Designing an antibody Fv against the dihydrolipoyllysine-residue acetyltransferase component of a bacterial pyruvate dehydrogenase complex

Target sequence (residues written without a prefix): MKVEVLLPQWGMGMSEGTITSWLKKVGDRVQEDEPLAEIEAEKATQELESPAAGTLAEILVEEGQETKVRTVIAIIETD

Starting Fv (heavy chain H: and light chain L:, each numbered sequentially): VH: EVQLVESGGGLVQPGGSLRLSCAASGYTISTHQMNWVRQAPGKGLEWMGWIFLNFSQIIYADSVKGRFTFSLDTSKSTAYLQMNSLRAEDTAVYYCARASDYHGLQYWGQGTLVTVSS VL: DIQMTQSPSSLSASVGDRVTITCKASQNVNSFLAWYQQKPGKAPKALIYSASSLQSGVPYRFSGSGSGTDFTLTISSLQPEDFATYYCQQYDSSPFTFGQGTKVEIK

Here is the predicted structure of the unmutated complex.
Amino acid sequence: MKVEVLLPQWGMGMSEGTITSWLKKVGDRVQEDEPLAEIEAEKATQELESPAAGTLAEILVEEGQETKVRTVIAIIETD
Amino acid sequence: EVQLVESGGGLVQPGGSLRLSCAASGYTISTHQMNWVRQAPGKGLEWMGWIFLNFSQIIYADSVKGRFTFSLDTSKSTAYLQMNSLRAEDTAVYYCARASDYHGLQYWGQGTLVTVSS
Amino acid sequence: DIQMTQSPSSLSASVGDRVTITCKASQNVNSFLAWYQQKPGKAPKALIYSASSLQSGVPYRFSGSGSGTDFTLTISSLQPEDFATYYCQQYDSSPFTFGQGTKVEIK
């Protein structure tokens, strides 16, 4: 089953964020709440956590790309 | 394991004040939205707002804006709800709940009862 | 504010029944819709996030569907522990409103 990872909207008024680094690579096994990436937004940097346990199947947005909130940035394959 | 424990509920007269605590463990409380939700006896759930320290945001529902204040003490891993000018309609069980953008309100405390009565 | 209307407000069902609860939003909430279960005297328990995704540890007899304004929670074969009140909540935009609840009772 595929779970979409969205760029989260952490604060009201946040419209975009930039992935400053991916902490996992395609093929990596991840747990729910495990850090996947660092995101810079609104003068803050925070780790994005995996919504589900599974395998990081796809990365859809590269580091350094300014990206709108709620864009699908990765896919987790569960099971 | 994320755990939330509310405390500080009790009986208070109309016009009074009360501070509730939500002790958090298993994560750093500044990194997620901390929500407050209340439930009047026999009624449904009412979202009251949230505090998100890392993004310097506090959002209040209109029903409590101006009377209630959210705060965090990161050194104690505790969220606070300061309630002022209490009214009978504020009688409810008060929950803290940690959200993420993906899971909604994934983790809940057990709740603490506030009764506003003469 | 986005109004969340659940149907029905209550229902009676037997163990083994298929149960369907609906939740309608007054405006588009995309897929930012959660379902919660609450038993008397207990805190709500998260069941479904993002309209259709199961929370960790939730039995597969629970499923969610829908997007936009119309959402459904289905229990495929009701079990004794499923008699509870169920709430939907939108978290697309503030305020993050709940539906009024649906009480599922033993027939």

All structures and outcomes here are computed predictions, assessed at the interface, and none is measured.

1. The first variant carries H:F55S and H:D101N. In the starting design, our initial template, H:Phe55 of CDR-H2 rests against Trp10, Ala41, Ala44 and Gln46, while H:Asp101 of CDR-H3 meets Pro8 and Trp10. The prediction is that binding falls sharply. No reliable bound arrangement emerges. Losing a large ring from a mostly nonpolar patch is a plausible cause, but the two mutations cannot be separated. The template stays.

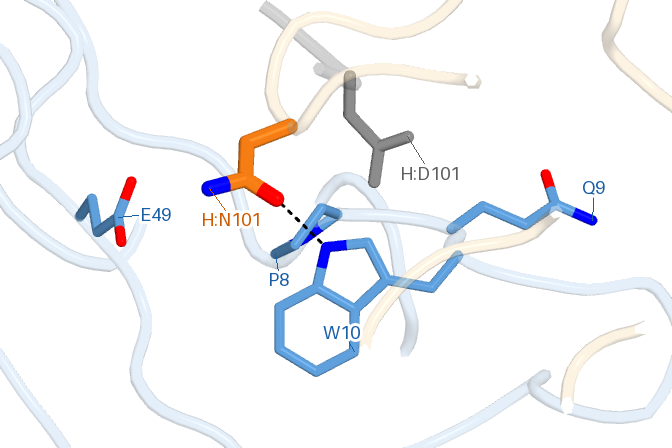
H:D101N near Pro8, Gln9, Trp10 and Glu49, with the old side chain gray, the new one orange and target residues blue. Each close-up shows one of several predicted models, with close polar atoms joined by dashes; the description keeps to bonds found in a majority of the models.

2. Next comes H:H103K in CDR-H3. The histidine lies against Glu32 and Pro51 and hydrogen-bonds to the Pro51 backbone. This variant is expected to keep roughly the template's affinity. Lysine preserves the Pro51 contacts and forms a salt bridge with Glu32, but neighboring H:Tyr102 loses its Leu6 backbone bond and its Leu48 contact. Gain and loss may cancel, and histidine stays.

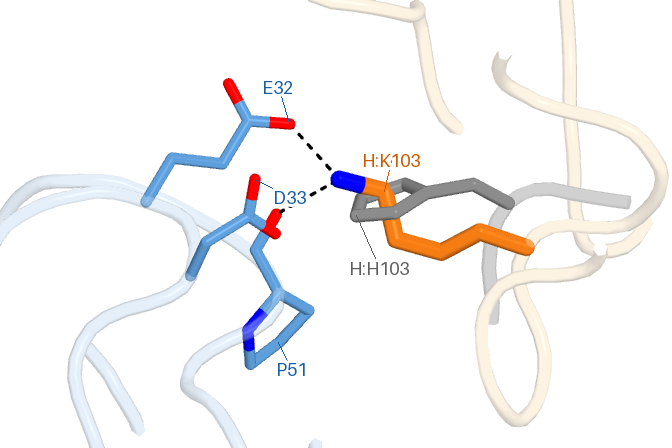
H:H103K with Glu32, Asp33 and Pro51.

3. Now pair H:Q106K with L:S53I. H:Gln106 of CDR-H3 hydrogen-bonds to Glu32, while L:Ser53 of CDR-L2 has no lasting target contact. The modelled interface is more stable. Lysine makes a salt bridge with Glu32, and isoleucine reaches Met1. A positive charge beside an acid and a nonpolar group beside methionine both make chemical sense, so either could contribute. Both enter the template.

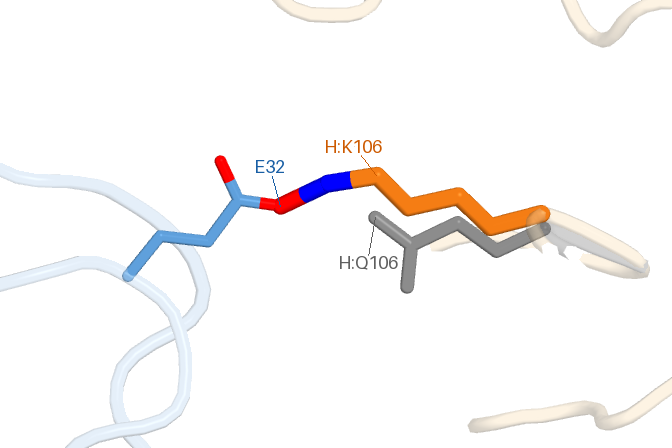
H:Q106K with Glu32.

4. Consider H:F55N with L:D92A. H:Phe55 covers Trp10, Ala41 and Ala44, and L:Asp92 of CDR-L3 holds Arg70 through a salt bridge and a backbone hydrogen bond. Predicted binding drops steeply, and the Fv cannot be placed with confidence. As in variant 1, a small polar residue replaces the ring, which suggests that the ring matters, although removing the acid could also hurt. Neither mutation is kept.

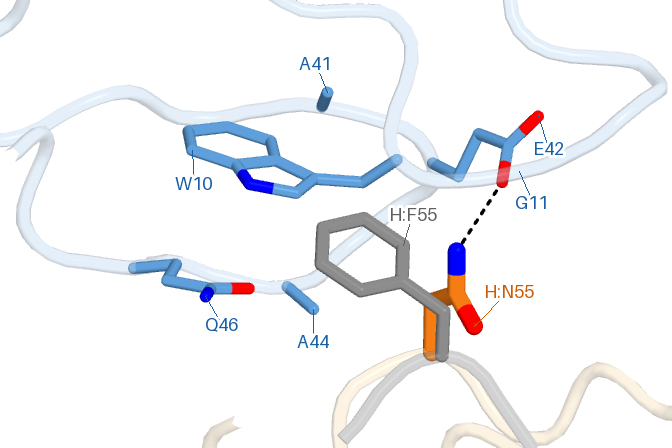
H:F55N with Trp10, Ala41, Ala44 and Gln46.

5. This variant combines H:N54R and H:K106Y. H:Asn54 of CDR-H2 hydrogen-bonds to Gln46, and H:Lys106 pairs with Glu32. The variant is predicted to lose much of its affinity. Arginine still bonds to Gln46 and adds Ala44 and the Thr45 backbone, but tyrosine finds no stable partner. H:Phe52 loses Gln46, and L:Ser56 loses a hydrogen bond to Glu32, though H:His103 gains one. The missing salt bridge or the bulk of arginine may be responsible. The template stands.

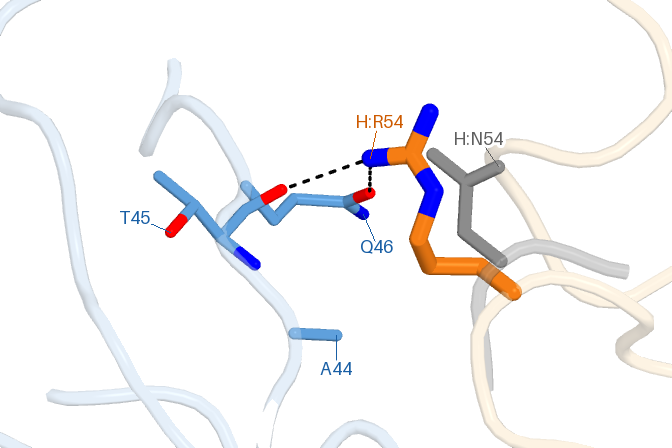
H:N54R with Ala44, Thr45 and Gln46.

6. Take H:Y102W with L:D92S. H:Tyr102 of CDR-H3 sits against Leu6, Leu48 and Pro51 and bonds to the Leu6 backbone, while L:Asp92 pairs with Arg70. The computed interface is less stable. Tryptophan extends to Val5 and Pro8 but forfeits the backbone bond. Serine still hydrogen-bonds to Arg70, without the charge pairing. Broader packing apparently fails to repay these polar losses, and both mutations are dropped.

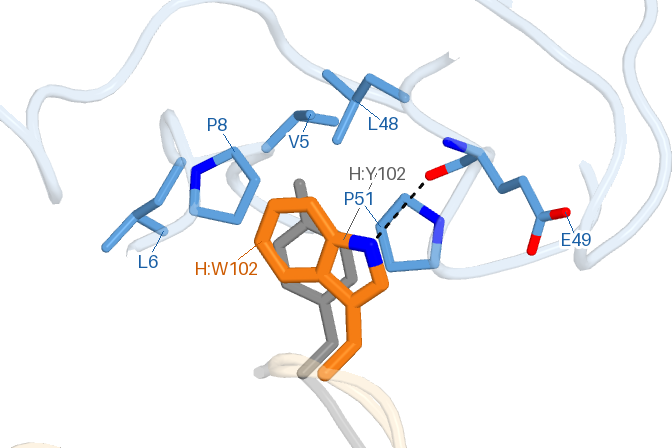
H:Y102W with Val5, Leu6, Pro8, Leu48 and Pro51.

7. Here H:Y102D accompanies H:K106Q. The template's tyrosine occupies the Leu6, Leu48 and Pro51 patch, and its lysine pairs with Glu32. The forecast is a large fall in binding. The Fv docks differently, with aspartate touching Gln9 and pairing with Arg70, and glutamine holding nothing consistently. A carboxylate probably suits the nonpolar patch poorly, but the Glu32 salt bridge disappears too, so the cause is uncertain. The template is unchanged.

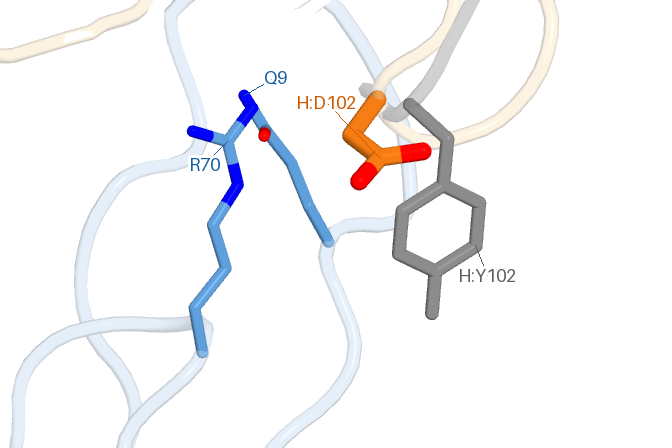
H:Y102D with Gln9 and Arg70, the old binder superimposed on the new pose.

8. The single mutation H:Y102H replaces the same tyrosine, which contacts Leu6, Leu48 and Pro51. This variant is expected to gain affinity. Histidine keeps the Leu6 backbone bond and lies against Val5, Leu6 and Pro51. Adjacent H:Asp101 now reaches Leu48 and bonds to the Glu49 backbone, despite approaching that residue's negative charge. The smaller ring may let the loop settle more closely. H:His102 joins the template.

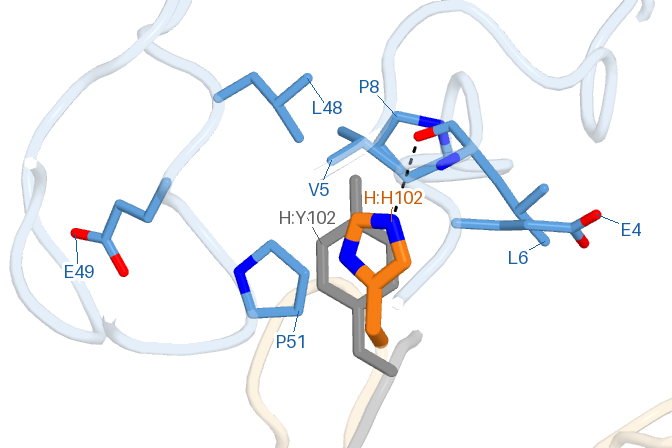
H:Y102H with Val5, Leu6, Pro8, Leu48, Glu49 and Pro51.

9. Now combine H:T31S and H:D101Y. H:Thr31 of CDR-H1 bonds to Gln46 through its own backbone. H:Asp101 touches Pro8, Trp10 and Leu48 and hydrogen-bonds to Trp10 and the Glu49 backbone. The interface is predicted to be about as stable as before. Serine retains the backbone bond. Tyrosine shifts to Leu6, Pro8 and Gln9, bonds to Arg70 and removes the like-charge pairing with Glu49. This looks like an even exchange, and neither mutation is adopted.

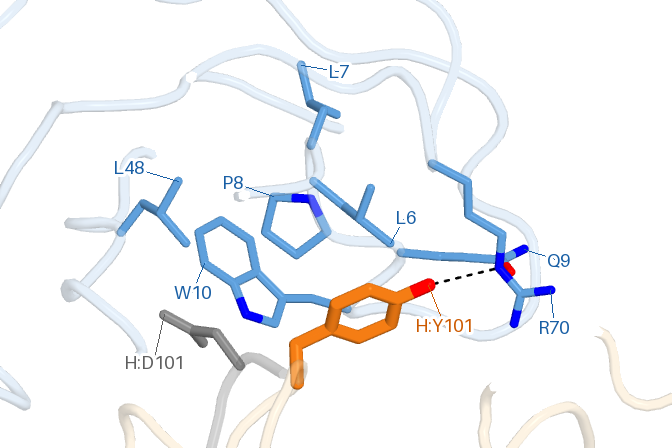
H:D101Y with Leu6, Pro8, Gln9, Trp10, Leu48 and Arg70.

10. H:S56G removes a CDR-H2 side chain that has no persistent contact with the target. Computed binding is essentially flat. Glycine makes no contact either, and any added loop flexibility seems to matter little. Serine stays.

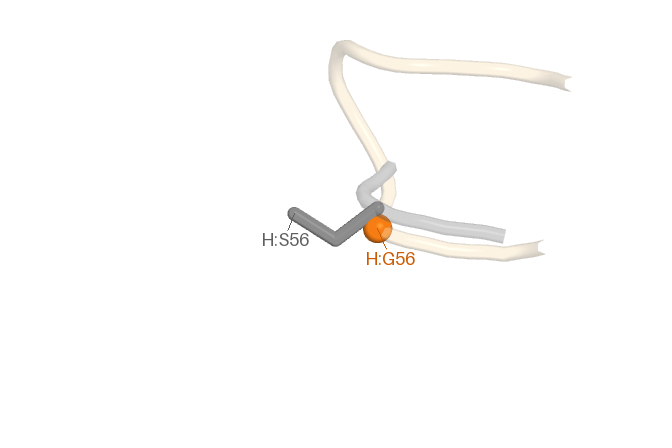
H:S56G, with no target residue near enough to draw.

11. L:D92L alone replaces the aspartate that holds Arg70 by a salt bridge and a backbone bond. The variant is predicted to lose affinity. Leucine keeps the backbone bond but cannot pair with a charge. With no second mutation involved, this is good evidence that the acid matters, and it fits variants 4 and 6. Aspartate stays.

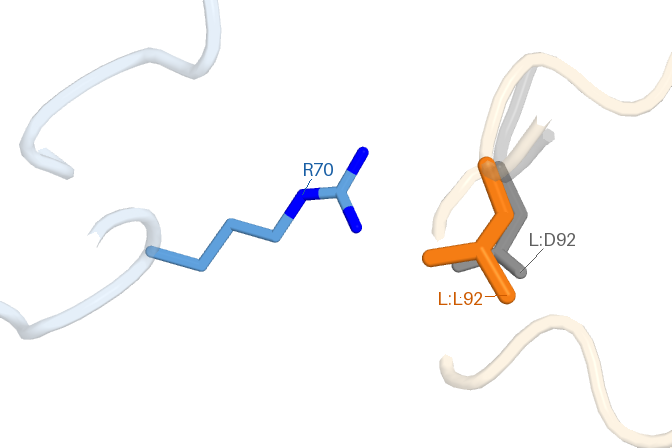
L:D92L with Arg70.

12. Next are H:Q57L and L:S94M. H:Gln57 of CDR-H2 lies along Gly11 and Met12 and bonds to the Met12 backbone, while L:Ser94 of CDR-L3 only grazes Met12. Modelled interface stability is little changed. Leucine gives up the bond and merely brushes Trp10 and Gly11, whereas the new methionine settles against Met12. One chain may recover what the other loses. The template is retained.

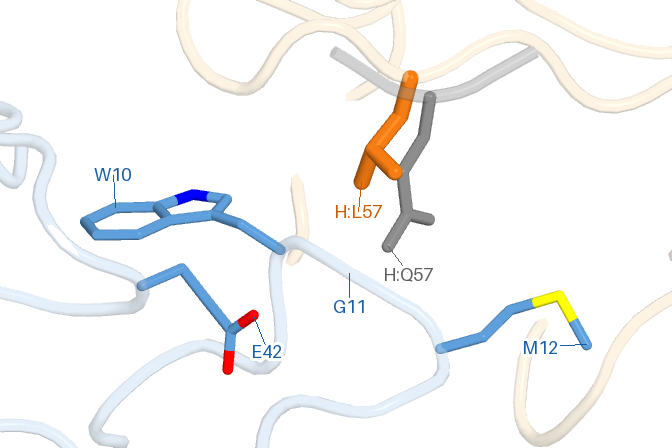
H:Q57L with Trp10, Gly11 and Met12.

13. This variant pairs H:F55Y with H:S100N. H:Phe55 covers Trp10, Ala41 and Ala44, and H:Ser100 of CDR-H3 lightly touches Asp33. Predicted binding goes down. Tyrosine keeps the ring's contacts and adds Glu42, but asparagine has no regular partner, and H:Asp101 loses hold of Trp10 and Leu48. A disturbed CDR-H3 could explain the result, so the added hydroxyl is not necessarily at fault. Neither mutation is kept.

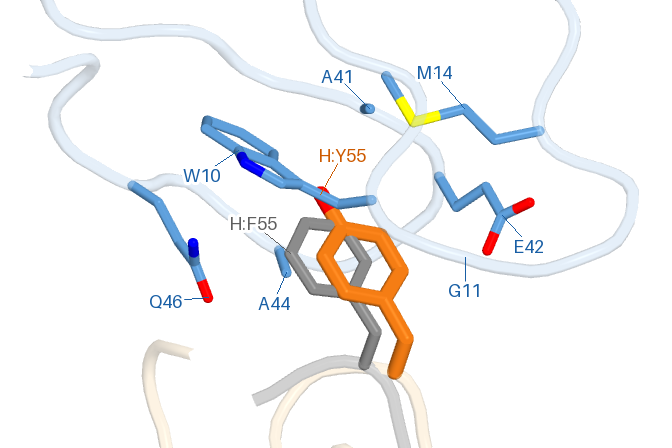
H:F55Y with Trp10, Ala41, Glu42, Ala44 and Gln46.

14. Consider H:T31L with L:Q55E. H:Thr31 makes its backbone bond to Gln46, and L:Gln55 of CDR-L2 just reaches Glu32. The variant is expected to bind more tightly. Leucine keeps the backbone bond, and H:Asn54 gains one to the Thr45 backbone. Yet the new glutamate sits near Glu32, a like charge, H:His32 loses its bond to Glu49, and H:His103 and L:Ser56 lose contacts with Glu32. These contacts do not readily explain the gain. Both mutations enter the template.

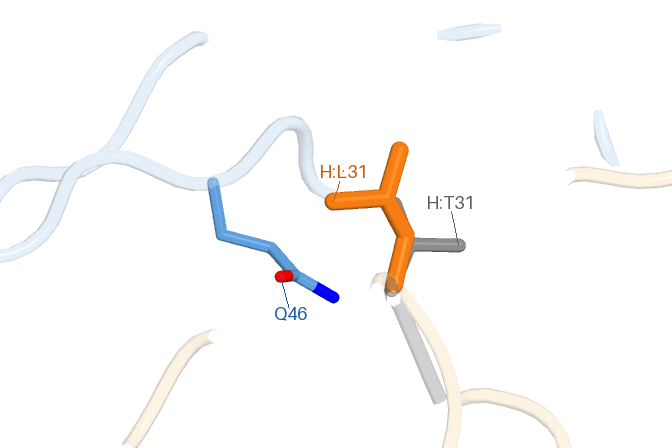
H:T31L with Gln46.

15. Now take H:Q33F and H:D101F. H:Gln33 of CDR-H1 skims Gln9 and Trp10, while H:Asp101 contacts Pro8, Trp10, Leu48 and the Glu49 backbone. The computed interface is roughly as stable as the template's. H:Phe33 leans on Trp10, and H:Phe101 moves to Leu6, Pro8 and Gln9 without aspartate's hydrogen bonds. Other losses include a salt bridge from H:Lys106 to Asp33. New packing seems only to offset what is lost, and the template remains.

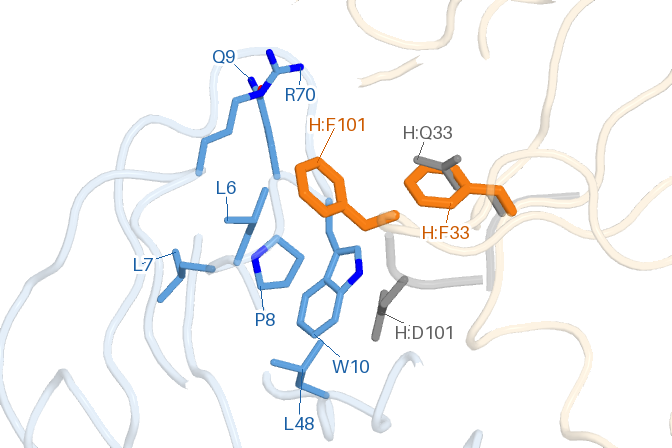
H:D101F and H:Q33F with Leu6, Pro8, Gln9, Trp10 and Leu48.

16. L:S56I changes a CDR-L2 serine that now has only slight contact with Glu32. Binding is forecast to stay level. Isoleucine rests against Glu32, while the framework residue L:Tyr49 loses its packing with Pro51. A nonpolar group probably gains little beside an acid. Serine stays.

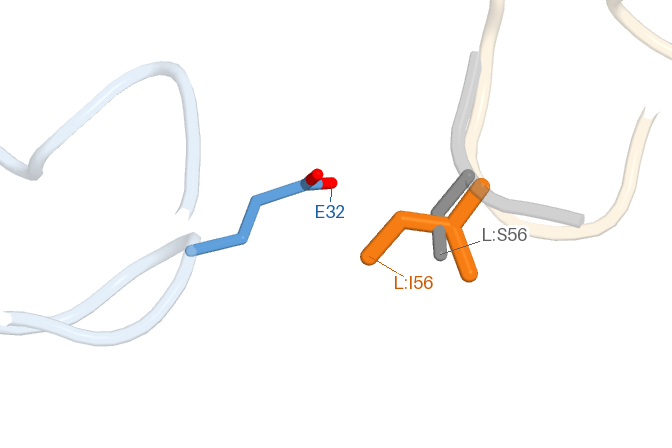
L:S56I with Glu32.

17. Here H:S100T accompanies L:F32G. H:Ser100 grazes Asp33, and L:Phe32 of CDR-L1 lies against Leu6 and Arg70. The variant is predicted to lose affinity. Threonine behaves much like serine, but glycine leaves the ring's contacts unfilled, and L:Tyr49 loses its packing with Pro51. The missing ring is the likelier cause, though it is not tested alone. Both mutations are set aside.

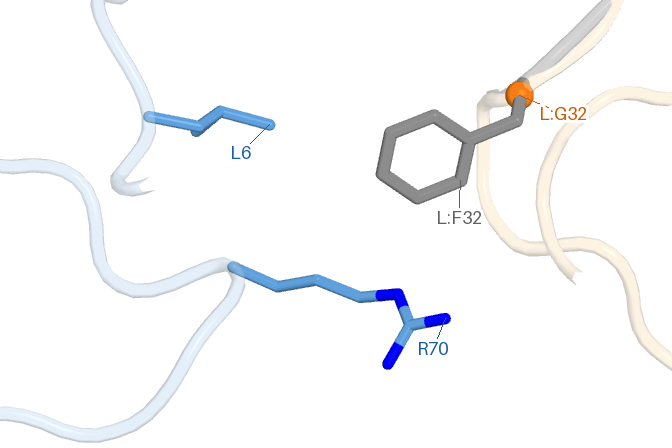
L:F32G with Leu6 and Arg70.

18. H:D101E lengthens the acid that touches Pro8, Trp10 and Leu48 and bonds to Trp10 and the Glu49 backbone. The modelled interface is about as stable as before. Glutamate keeps Pro8, Leu48 and the Trp10 hydrogen bond, but misses the Glu49 backbone. The H:Lys106 salt bridge to Asp33 and the L:Tyr49 packing with Pro51 also lapse. The position appears tolerant, consistent with variants 9 and 15. Aspartate stays.

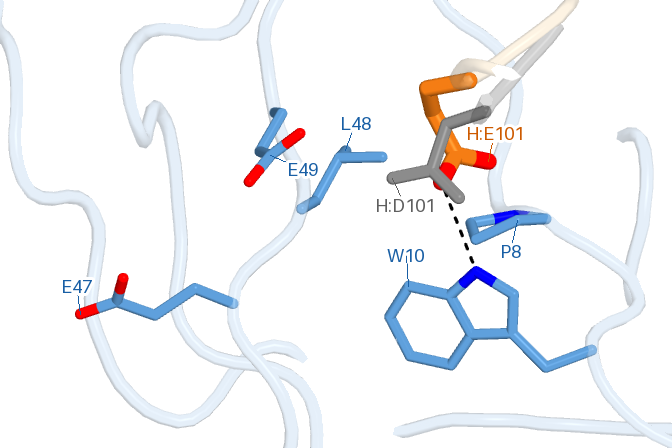
H:D101E with Pro8, Trp10, Leu48 and Glu49.

The best design overall is variant 14, which carries H:T31L, H:Y102H, H:Q106K, L:S53I and L:Q55E. Its interface is modelled with confidence, and its predicted binding is far better than that of the starting Fv.

Its sequence: VH: EVQLVESGGGLVQPGGSLRLSCAASGYTISLHQMNWVRQAPGKGLEWMGWIFLNFSQIIYADSVKGRFTFSLDTSKSTAYLQMNSLRAEDTAVYYCARASDHHGLKYWGQGTLVTVSS VL: DIQMTQSPSSLSASVGDRVTITCKASQNVNSFLAWYQQKPGKAPKALIYSASILESGVPYRFSGSGSGTDFTLTISSLQPEDFATYYCQQYDSSPFTFGQGTKVEIK

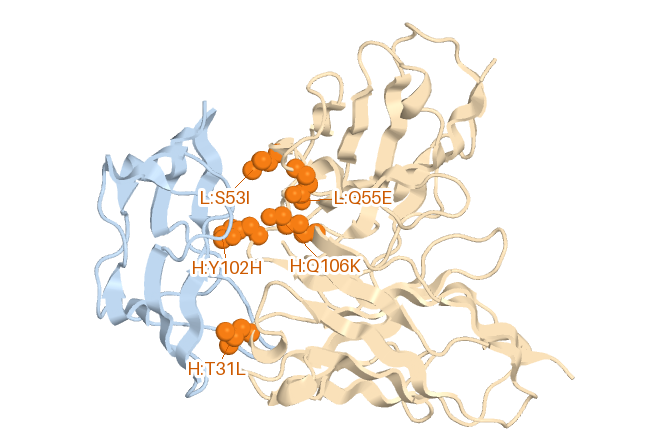
The final complex, with the target pale blue, the binder pale orange and the side chains that differ from the start as orange spheres.

What does this target want? The predictions favor rings on its nonpolar patches. Histidine at H:102 covers Val5, Leu6 and Pro51 while bonding to the Leu6 backbone, and outperforms tyrosine in a direct comparison. Paired mutations also support phenylalanine at H:55, over Trp10, Ala41 and Ala44, and at L:32, against Leu6 and Arg70. Isoleucine at L:53 extends the nonpolar contact to Met1 and Val3.

They also favor opposite charges at two sites: aspartate at L:92 for Arg70 and, less conclusively, lysine at H:106 for Glu32 and Asp33. H:Asn54 and the H:31 backbone supply hydrogen bonds to Gln46. H:Leu31 and L:Glu55 help as a pair, with no clear credit to either. H:101 accepts an acid or, in the pairs tried, an aromatic ring, while the changes tried at H:56, H:103 and L:56 make little difference.

The predictions argue against neutralizing L:92 and, with the caution due to paired mutations, against small polar residues at H:55, an acid at H:102, glycine at L:32 and loss of the positive charge at H:106. Extra contacts alone are a poor guide when they come at the cost of an existing salt bridge or backbone hydrogen bond.